A nanobody against a Streptomyces winged helix-turn-helix regulator

The starting design is a nanobody (VHH) modelled against a largely helical surface of a winged helix-turn-helix transcriptional regulator from Streptomyces.

The target, possibly one domain of the protein: MCLCACVAGLFGEDLLQREYRGDRAVLAYVAVHPGATQRNVARAIGISERVAARSLDRLVDDDLLAVASDGATPAALRSYRLAS

The starting binder: QVQLVETGGGLVQPGGSLRLSCTASGFTISGYTMHWVRQAPGKGLEWLSGIIAKVDVGFYADSVKGRFTISRDNAKNTLYLQMNSLQPDDTAVYFCAKGNVGGDVGEYDYWGQGTQVTVSS

The two are predicted to dock like this:
Amino acid sequence: MCLCACVAGLFGEDLLQREYRGDRAVLAYVAVHPGATQRNVARAIGISERVAARSLDRLVDDDLLAVASDGATPAALRSYRLAS
Amino acid sequence: QVQLVETGGGLVQPGGSLRLSCTASGFTISGYTMHWVRQAPGKGLEWLSGIIAKVDVGFYADSVKGRFTISRDNAKNTLYLQMNSLQPDDTAVYFCAKGNVGGDVGEYDYWGQGTQVTVSS
Repeated sequence: MCLCACVAGLFGEDLLQREYRGDRAVLAYVAVHPGATQRNVARAIGISERVAARSLDRLVDDDLLAVASDGATPAALRSYRLAS
Repeated sequence: QVQLVETGGGLVQPGGSLRLSCTASGFTISGYTMHWVRQAPGKGLEWLSGIIAKVDVGFYADSVKGRFTISRDNAKNTLYLQMNSLQPDDTAVYFCAKGNVGGDVGEYDYWGQGTQVTVSS
């Protein structure tokens, strides 16, 4: 029983704020690990593969990341790098 | 039992610097993404920064990028926030928070009591 364990989810933050925070973490991880896969990202940050996939898709759509693997690669093994 | 204790707050003049510390017990901070958040008087919570589990890669909200630096010392089980170029708008209670593995990105499961930072001339 811990006094500091009072709320699941910090303070009722909305989904956009949570997505913003997550996208910053994913971007930072891929910047340090070019060629990271969706699975690598999920495991490193401690998020589900579904959440990682959505974050990576947003970052690619925003031209912050690019897909480094070919289009036939299964989603979990799809790799990413910084766009440029 | 999991416990997070923030220290290092205080009164500082505009343009000044402070370093906050967060000492953890009951878990090893290197295994989790750790965060700093703050709450200004009469306002909601604002996420500031995180540091990714097992790697020392920090990430930041746009409002503090370039001024604040997150780090940790795994030997001391302690998280830090170096705050530079402080302004009155940075006045708040600052909390460290432990990330929750396998959940949504924004989930925290524990945080401390907070430490007050006041920026005033």

Numbering runs sequentially along each chain and follows no antibody scheme. The structures and binding effects described here may be plausible, but all are computed and none is measured.

The binder's CDR2 offers a hydrophobic patch: I52 lies against target Y29, V57 against A28 and V32, and F59 against R24 and A25. From the framework, W47 covers target Y20 and R21, while D62 hydrogen-bonds to Y20 and forms a salt bridge with R24. In CDR3, V105 rests on target G22 and I47, and both Y108 and the G106 backbone hydrogen-bond to R21. Each trial alters the best design so far, called the incumbent, and is judged against it.

Trial 1 swaps V to W at position 57 and Y to Q at position 108, and the pair is predicted to be damaging. The valine fits against target A28 and V32, and the tyrosine against L10 and R21. The variant cannot be placed reliably, so its contacts are unknown and either swap could be responsible.

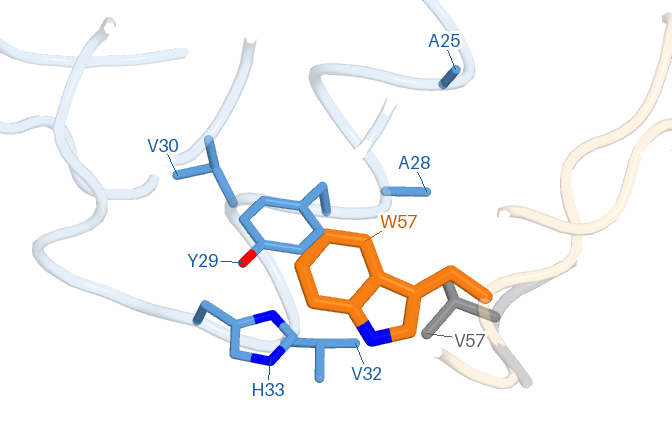
V to W at position 57, laid onto the earlier pose near target A28 and V32, with the old side chain gray, the new one orange and target residues blue. In every panel, a dashed line is a polar contact in that particular model; a bond that most other predictions lack is treated as absent in the text.

In trial 2, V to F at position 57 alone is predicted to be severely damaging. No dependable pose emerges. A reasonable inference is that the helix surface at target A28 and V32 accommodates a compact side chain more easily than an aromatic ring.

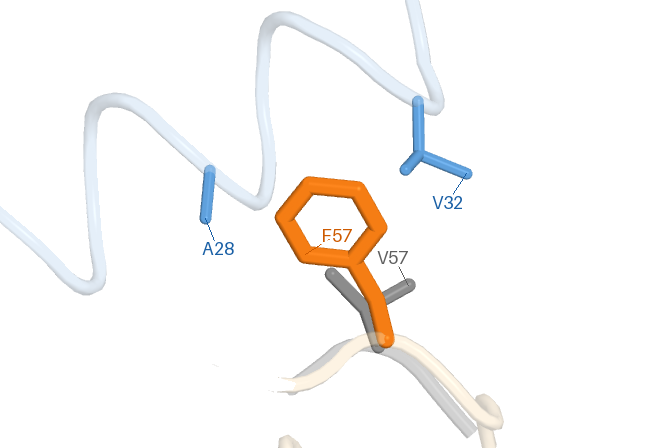
V to F at position 57, beside target A28 and V32.

Trial 3, V to Y at position 105, is predicted to be advantageous and becomes the incumbent. The tyrosine keeps the contacts with target G22 and I47, reaches V51, and hydrogen-bonds to S55 and, through the backbone, to R21. Its longer reach and polar tip may help. Elsewhere, binder Y110 leaves target C2, and binder W111 leaves C6.

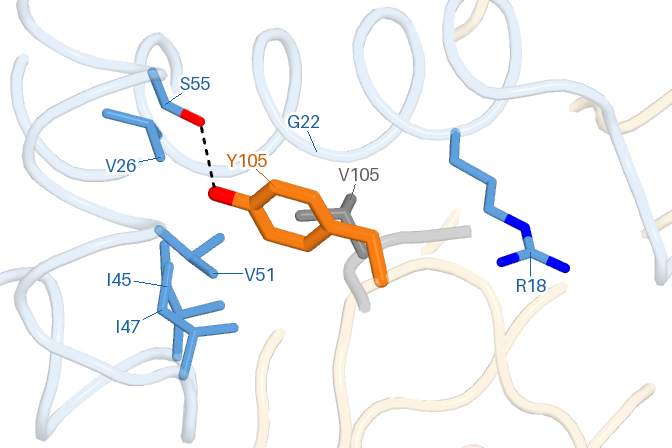
V to Y at position 105, among target G22, I47, V51 and S55.

Trial 4 combines F to S at position 59 with Y to S at position 105, and is predicted to be severely damaging. Small polar groups replace one ring lying on target R24 and A25 and another on G22, I47 and V51. The variant has no trustworthy placement, and this trial alone cannot divide the blame.

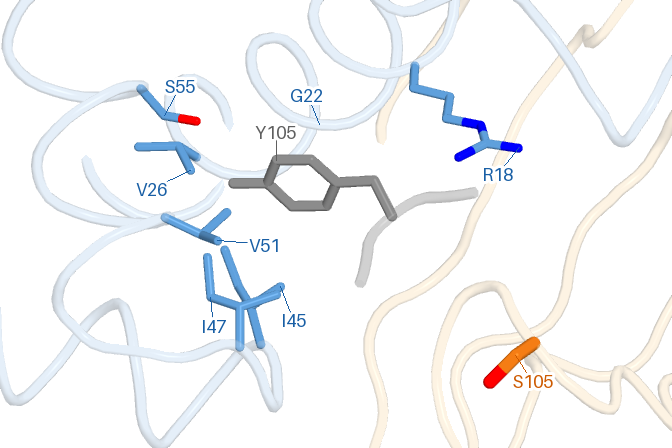
Y to S at position 105, laid onto the earlier pose near target G22, I47 and V51.

Swapping I to Y at position 52, in trial 5, is predicted to be highly damaging. In the incumbent, this CDR2 isoleucine nestles against target Y29 and I45. Tyrosine may be too long for that space, though no reliable pose is available to check.

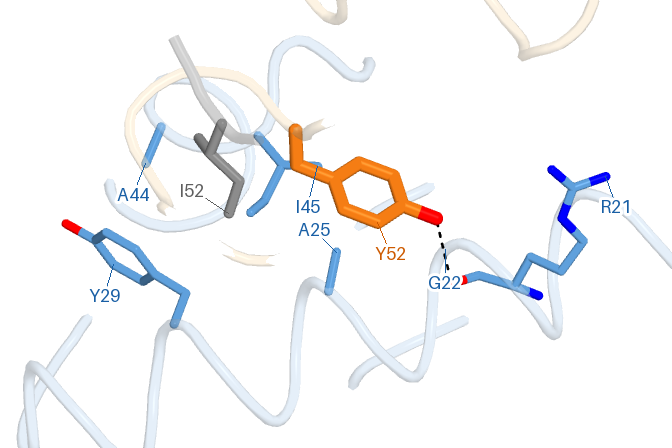
I to Y at position 52, near target A25, Y29 and I45.

Trial 6 swaps I to W at position 52, which is also predicted to be highly damaging. Again the binder's placement is uncertain. Two aromatic replacements with the same result suggest limited room beside target Y29 and I45.

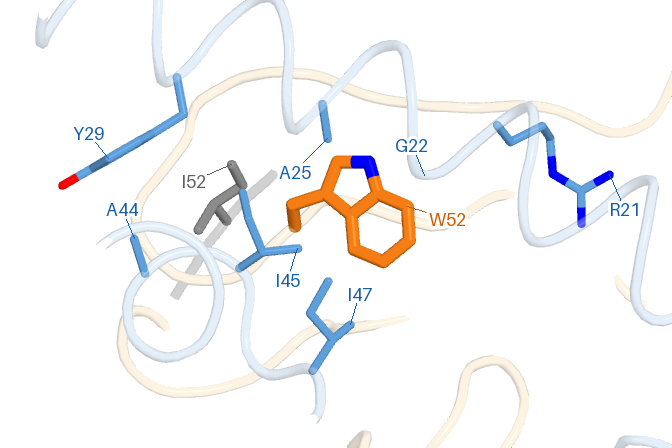
I to W at position 52, near target Y29, A44 and I45.

In trial 7, Y to S at position 105 by itself is predicted to be tolerated, with no real change, so the incumbent keeps its tyrosine. Serine gives up the ring's contacts and only grazes target I47, while binder W47 gains contact with target R24. The tyrosine's contacts thus seem dispensable here and do not fully explain trial 3. The result also points to the loss of binder F59 as the likely problem in trial 4.

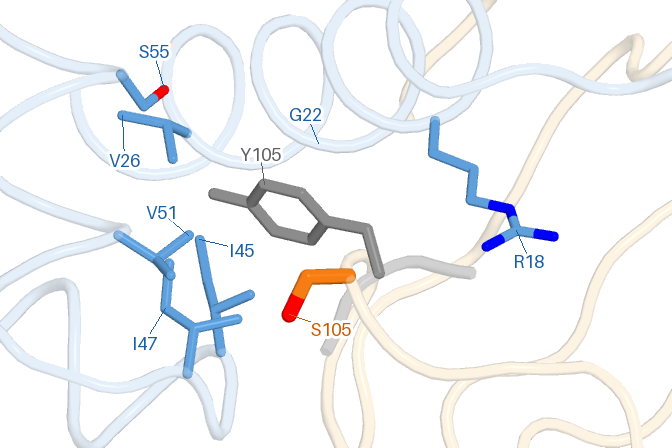
Y to S at position 105, with target I47, V51 and S55.

Trial 8, Y to E at position 105, is likewise predicted to be tolerated, and the incumbent stays. Glutamate only brushes target R18, R21 and I47. New contacts elsewhere may compensate: binder W47 meets target R24, and binder D104 forms a salt bridge with target R50.

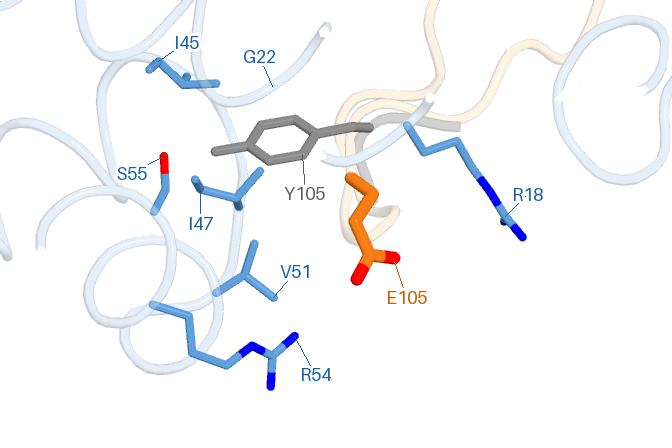
Y to E at position 105, with target R18, I47 and R54.

Trial 9 swaps G to T at position 58 and G to D at position 106. Together they are predicted to be strongly advantageous, and both enter the incumbent. In CDR2, the threonine only skims target A28, as the glycine does. In CDR3, G106 has by now only faint contact with target R18 and R21, whereas D106 makes a backbone hydrogen bond to R21.

Neighbouring contacts change too. Binder Y105 gives up target G22, I47 and its bond to R21, and now lies against L15, R18, E19 and V51, while binder W47 gains target R24. An acidic group plausibly suits this arginine-rich surface, and replacing glycines may stiffen the loops, but the trial does not separate the two swaps.

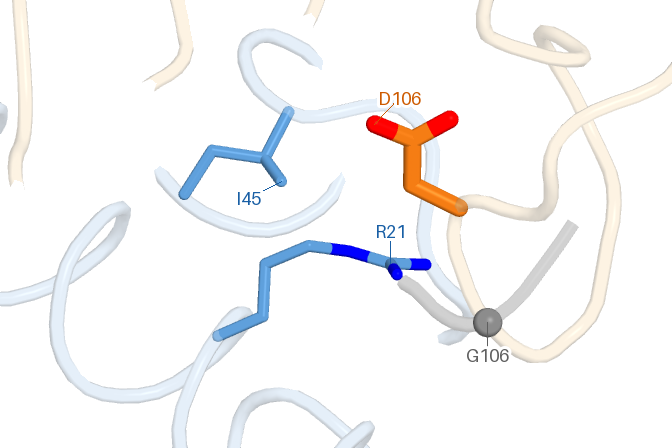
G to D at position 106, near target R21 and I45, with the old binder laid onto the new pose.

Trial 10 repeats Y to S at position 105, now predicted to be severely damaging. Serine is too small to replace the ring against target L15, R18, E19 and V51, and no convincing pose is found. Compare trial 7: the tyrosine appears to matter more in its new setting, so a swap tolerated in one design need not be tolerated in another.

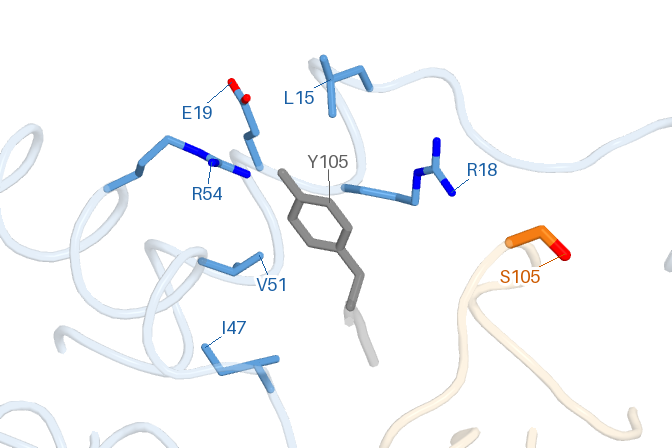
Y to S at position 105, laid onto the earlier pose near target L15, R18, E19 and V51.

Trial 11 makes two reversions, T to G at position 58 and Y to V at position 105, and is predicted to be damaging. Position 58 stays at the fringe of target A28, while valine keeps only R18 among the tyrosine's target partners. That lost packing is the visible explanation, although an effect of the glycine cannot be excluded.

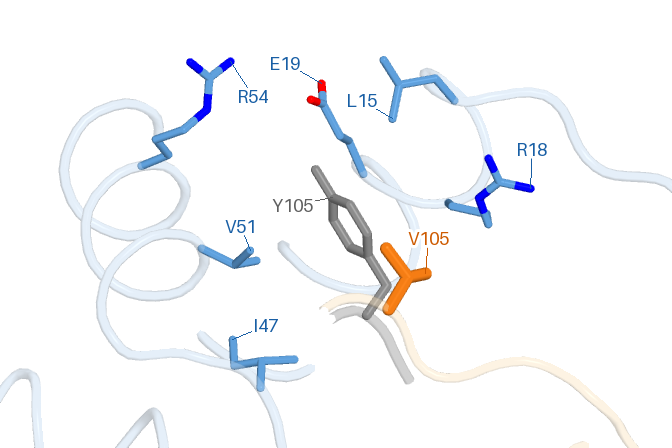
Y to V at position 105, with target L15, R18, E19 and V51.

For trial 12, the swap is D to T at position 106, and it is predicted to be damaging. The backbone hydrogen bond to target R21 survives, but the binder shifts and its Y105 loses target L15. Aspartate therefore seems to offer something beyond that bond, perhaps its negative charge or its shape.

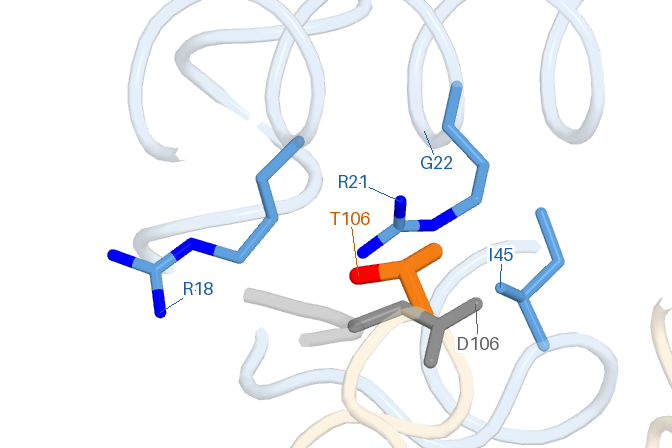
D to T at position 106, near target R18 and R21.

Trial 13 pairs T to H at position 58 with F to P at position 59, a combination predicted to be very damaging. The binder cannot be positioned with confidence. Proline removes the ring from target R24 and A25 and may distort the backbone, while histidine could crowd target A28.

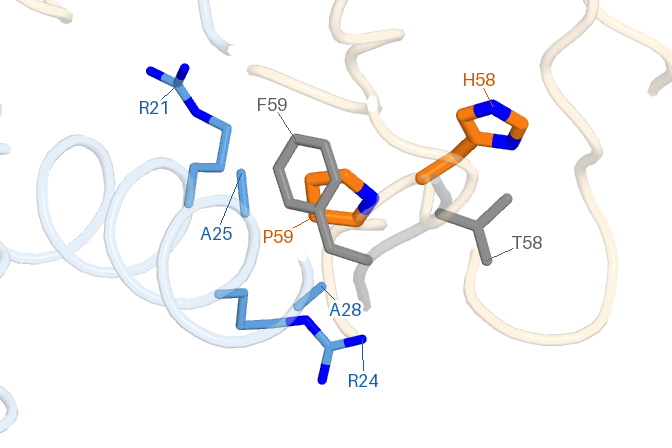
T to H at position 58 and F to P at position 59, beside target R24, A25 and A28.

In trial 14, I to T at position 52 with Y to D at position 105 is predicted to be severely damaging. Both swaps put smaller, more polar groups at packing sites, one on target Y29 and the other around L15 and V51. The pose is unresolved, and so is each swap's share.

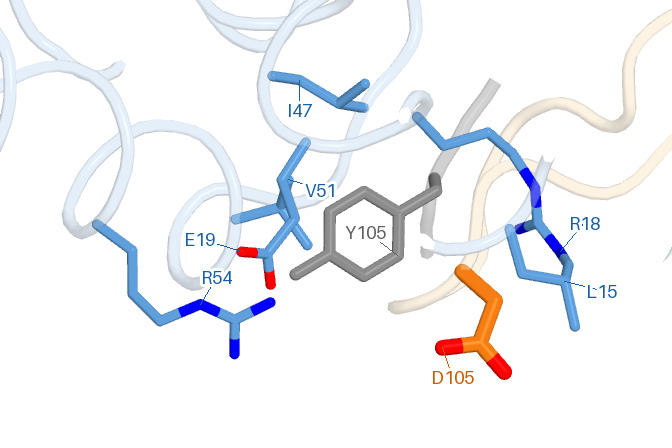
Y to D at position 105, with target L15, R18, E19 and V51.

Trial 15 swaps G to S at position 103 and Y to V at position 105, and is predicted to be highly damaging. The glycine lightly touches target G46, I47 and S48, and the variant has no reliable pose. Since valine accompanies a milder loss in trial 11, CDR3 may need glycine's flexibility at 103, although the two variants also differ at 58.

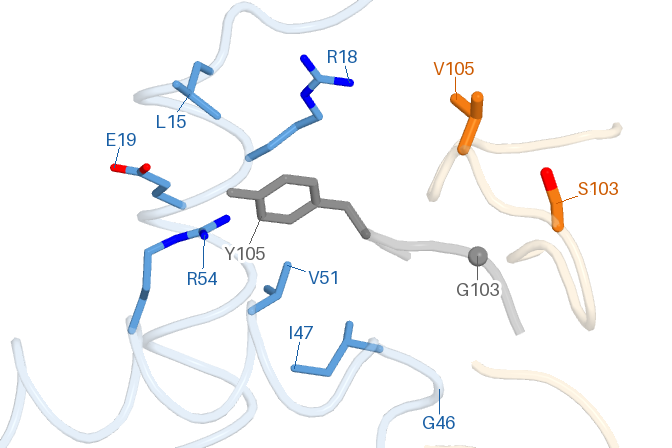
G to S at position 103 and Y to V at position 105, laid onto the earlier pose near target L15, G46 and I47.

Trial 16 brings F to W at position 59 and Y to I at position 105, together predicted to be severely damaging. One swap enlarges the ring on target R24 and A25, and the other removes the ring beside L15 and V51. Without a dependable pose, contacts cannot say which matters more.

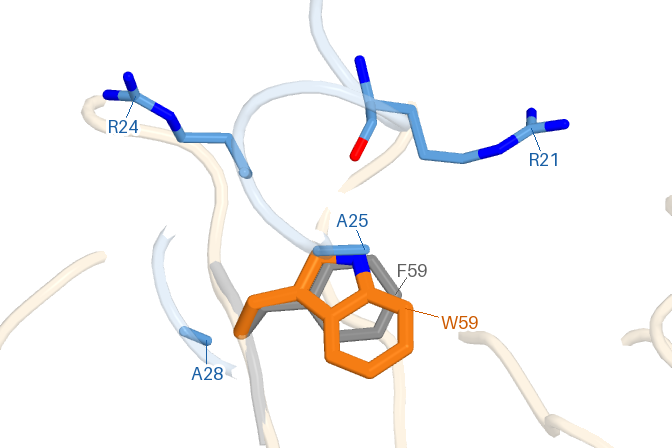
F to W at position 59, laid onto the earlier pose near target R24 and A25.

The best design overall is the incumbent from trial 9, carrying G to T at position 58, V to Y at position 105 and G to D at position 106. This set is predicted to be strongly advantageous over the start, with moderate confidence in the modelled interface.

Its sequence: QVQLVETGGGLVQPGGSLRLSCTASGFTISGYTMHWVRQAPGKGLEWLSGIIAKVDVTFYADSVKGRFTISRDNAKNTLYLQMNSLQPDDTAVYFCAKGNVGGDYDEYDYWGQGTQVTVSS

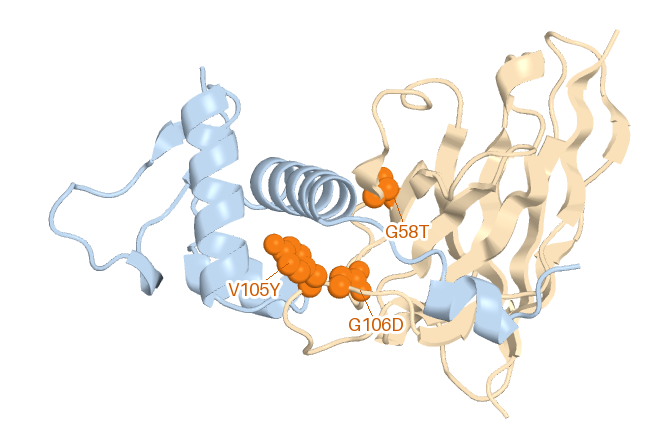
The whole final complex, with the target pale blue, the binder pale orange and side chains that differ from the start as orange spheres.

For this target, the predictions favor a closely fitted hydrophobic CDR2: I52 on target Y29, V57 on A28 and V32, and F59 on R24 and A25. In CDR3 they favor tyrosine at 105, against target L15, R18, E19 and V51, and aspartate at 106 beside R21. Binder T58 accompanies them, though its own contribution is unknown. The model also places binder W47 and D62 on target Y20 and R24, binder E107 in a salt bridge with R18, and binder Y108 on E13 and R21, but no trial isolates these.

The predictions argue against aromatic residues at 52 or 57, threonine at 106, and shrinking Y105 once T58 and D106 are present. They also suggest leaving binder F59 and G103 alone, although that evidence comes only from paired swaps.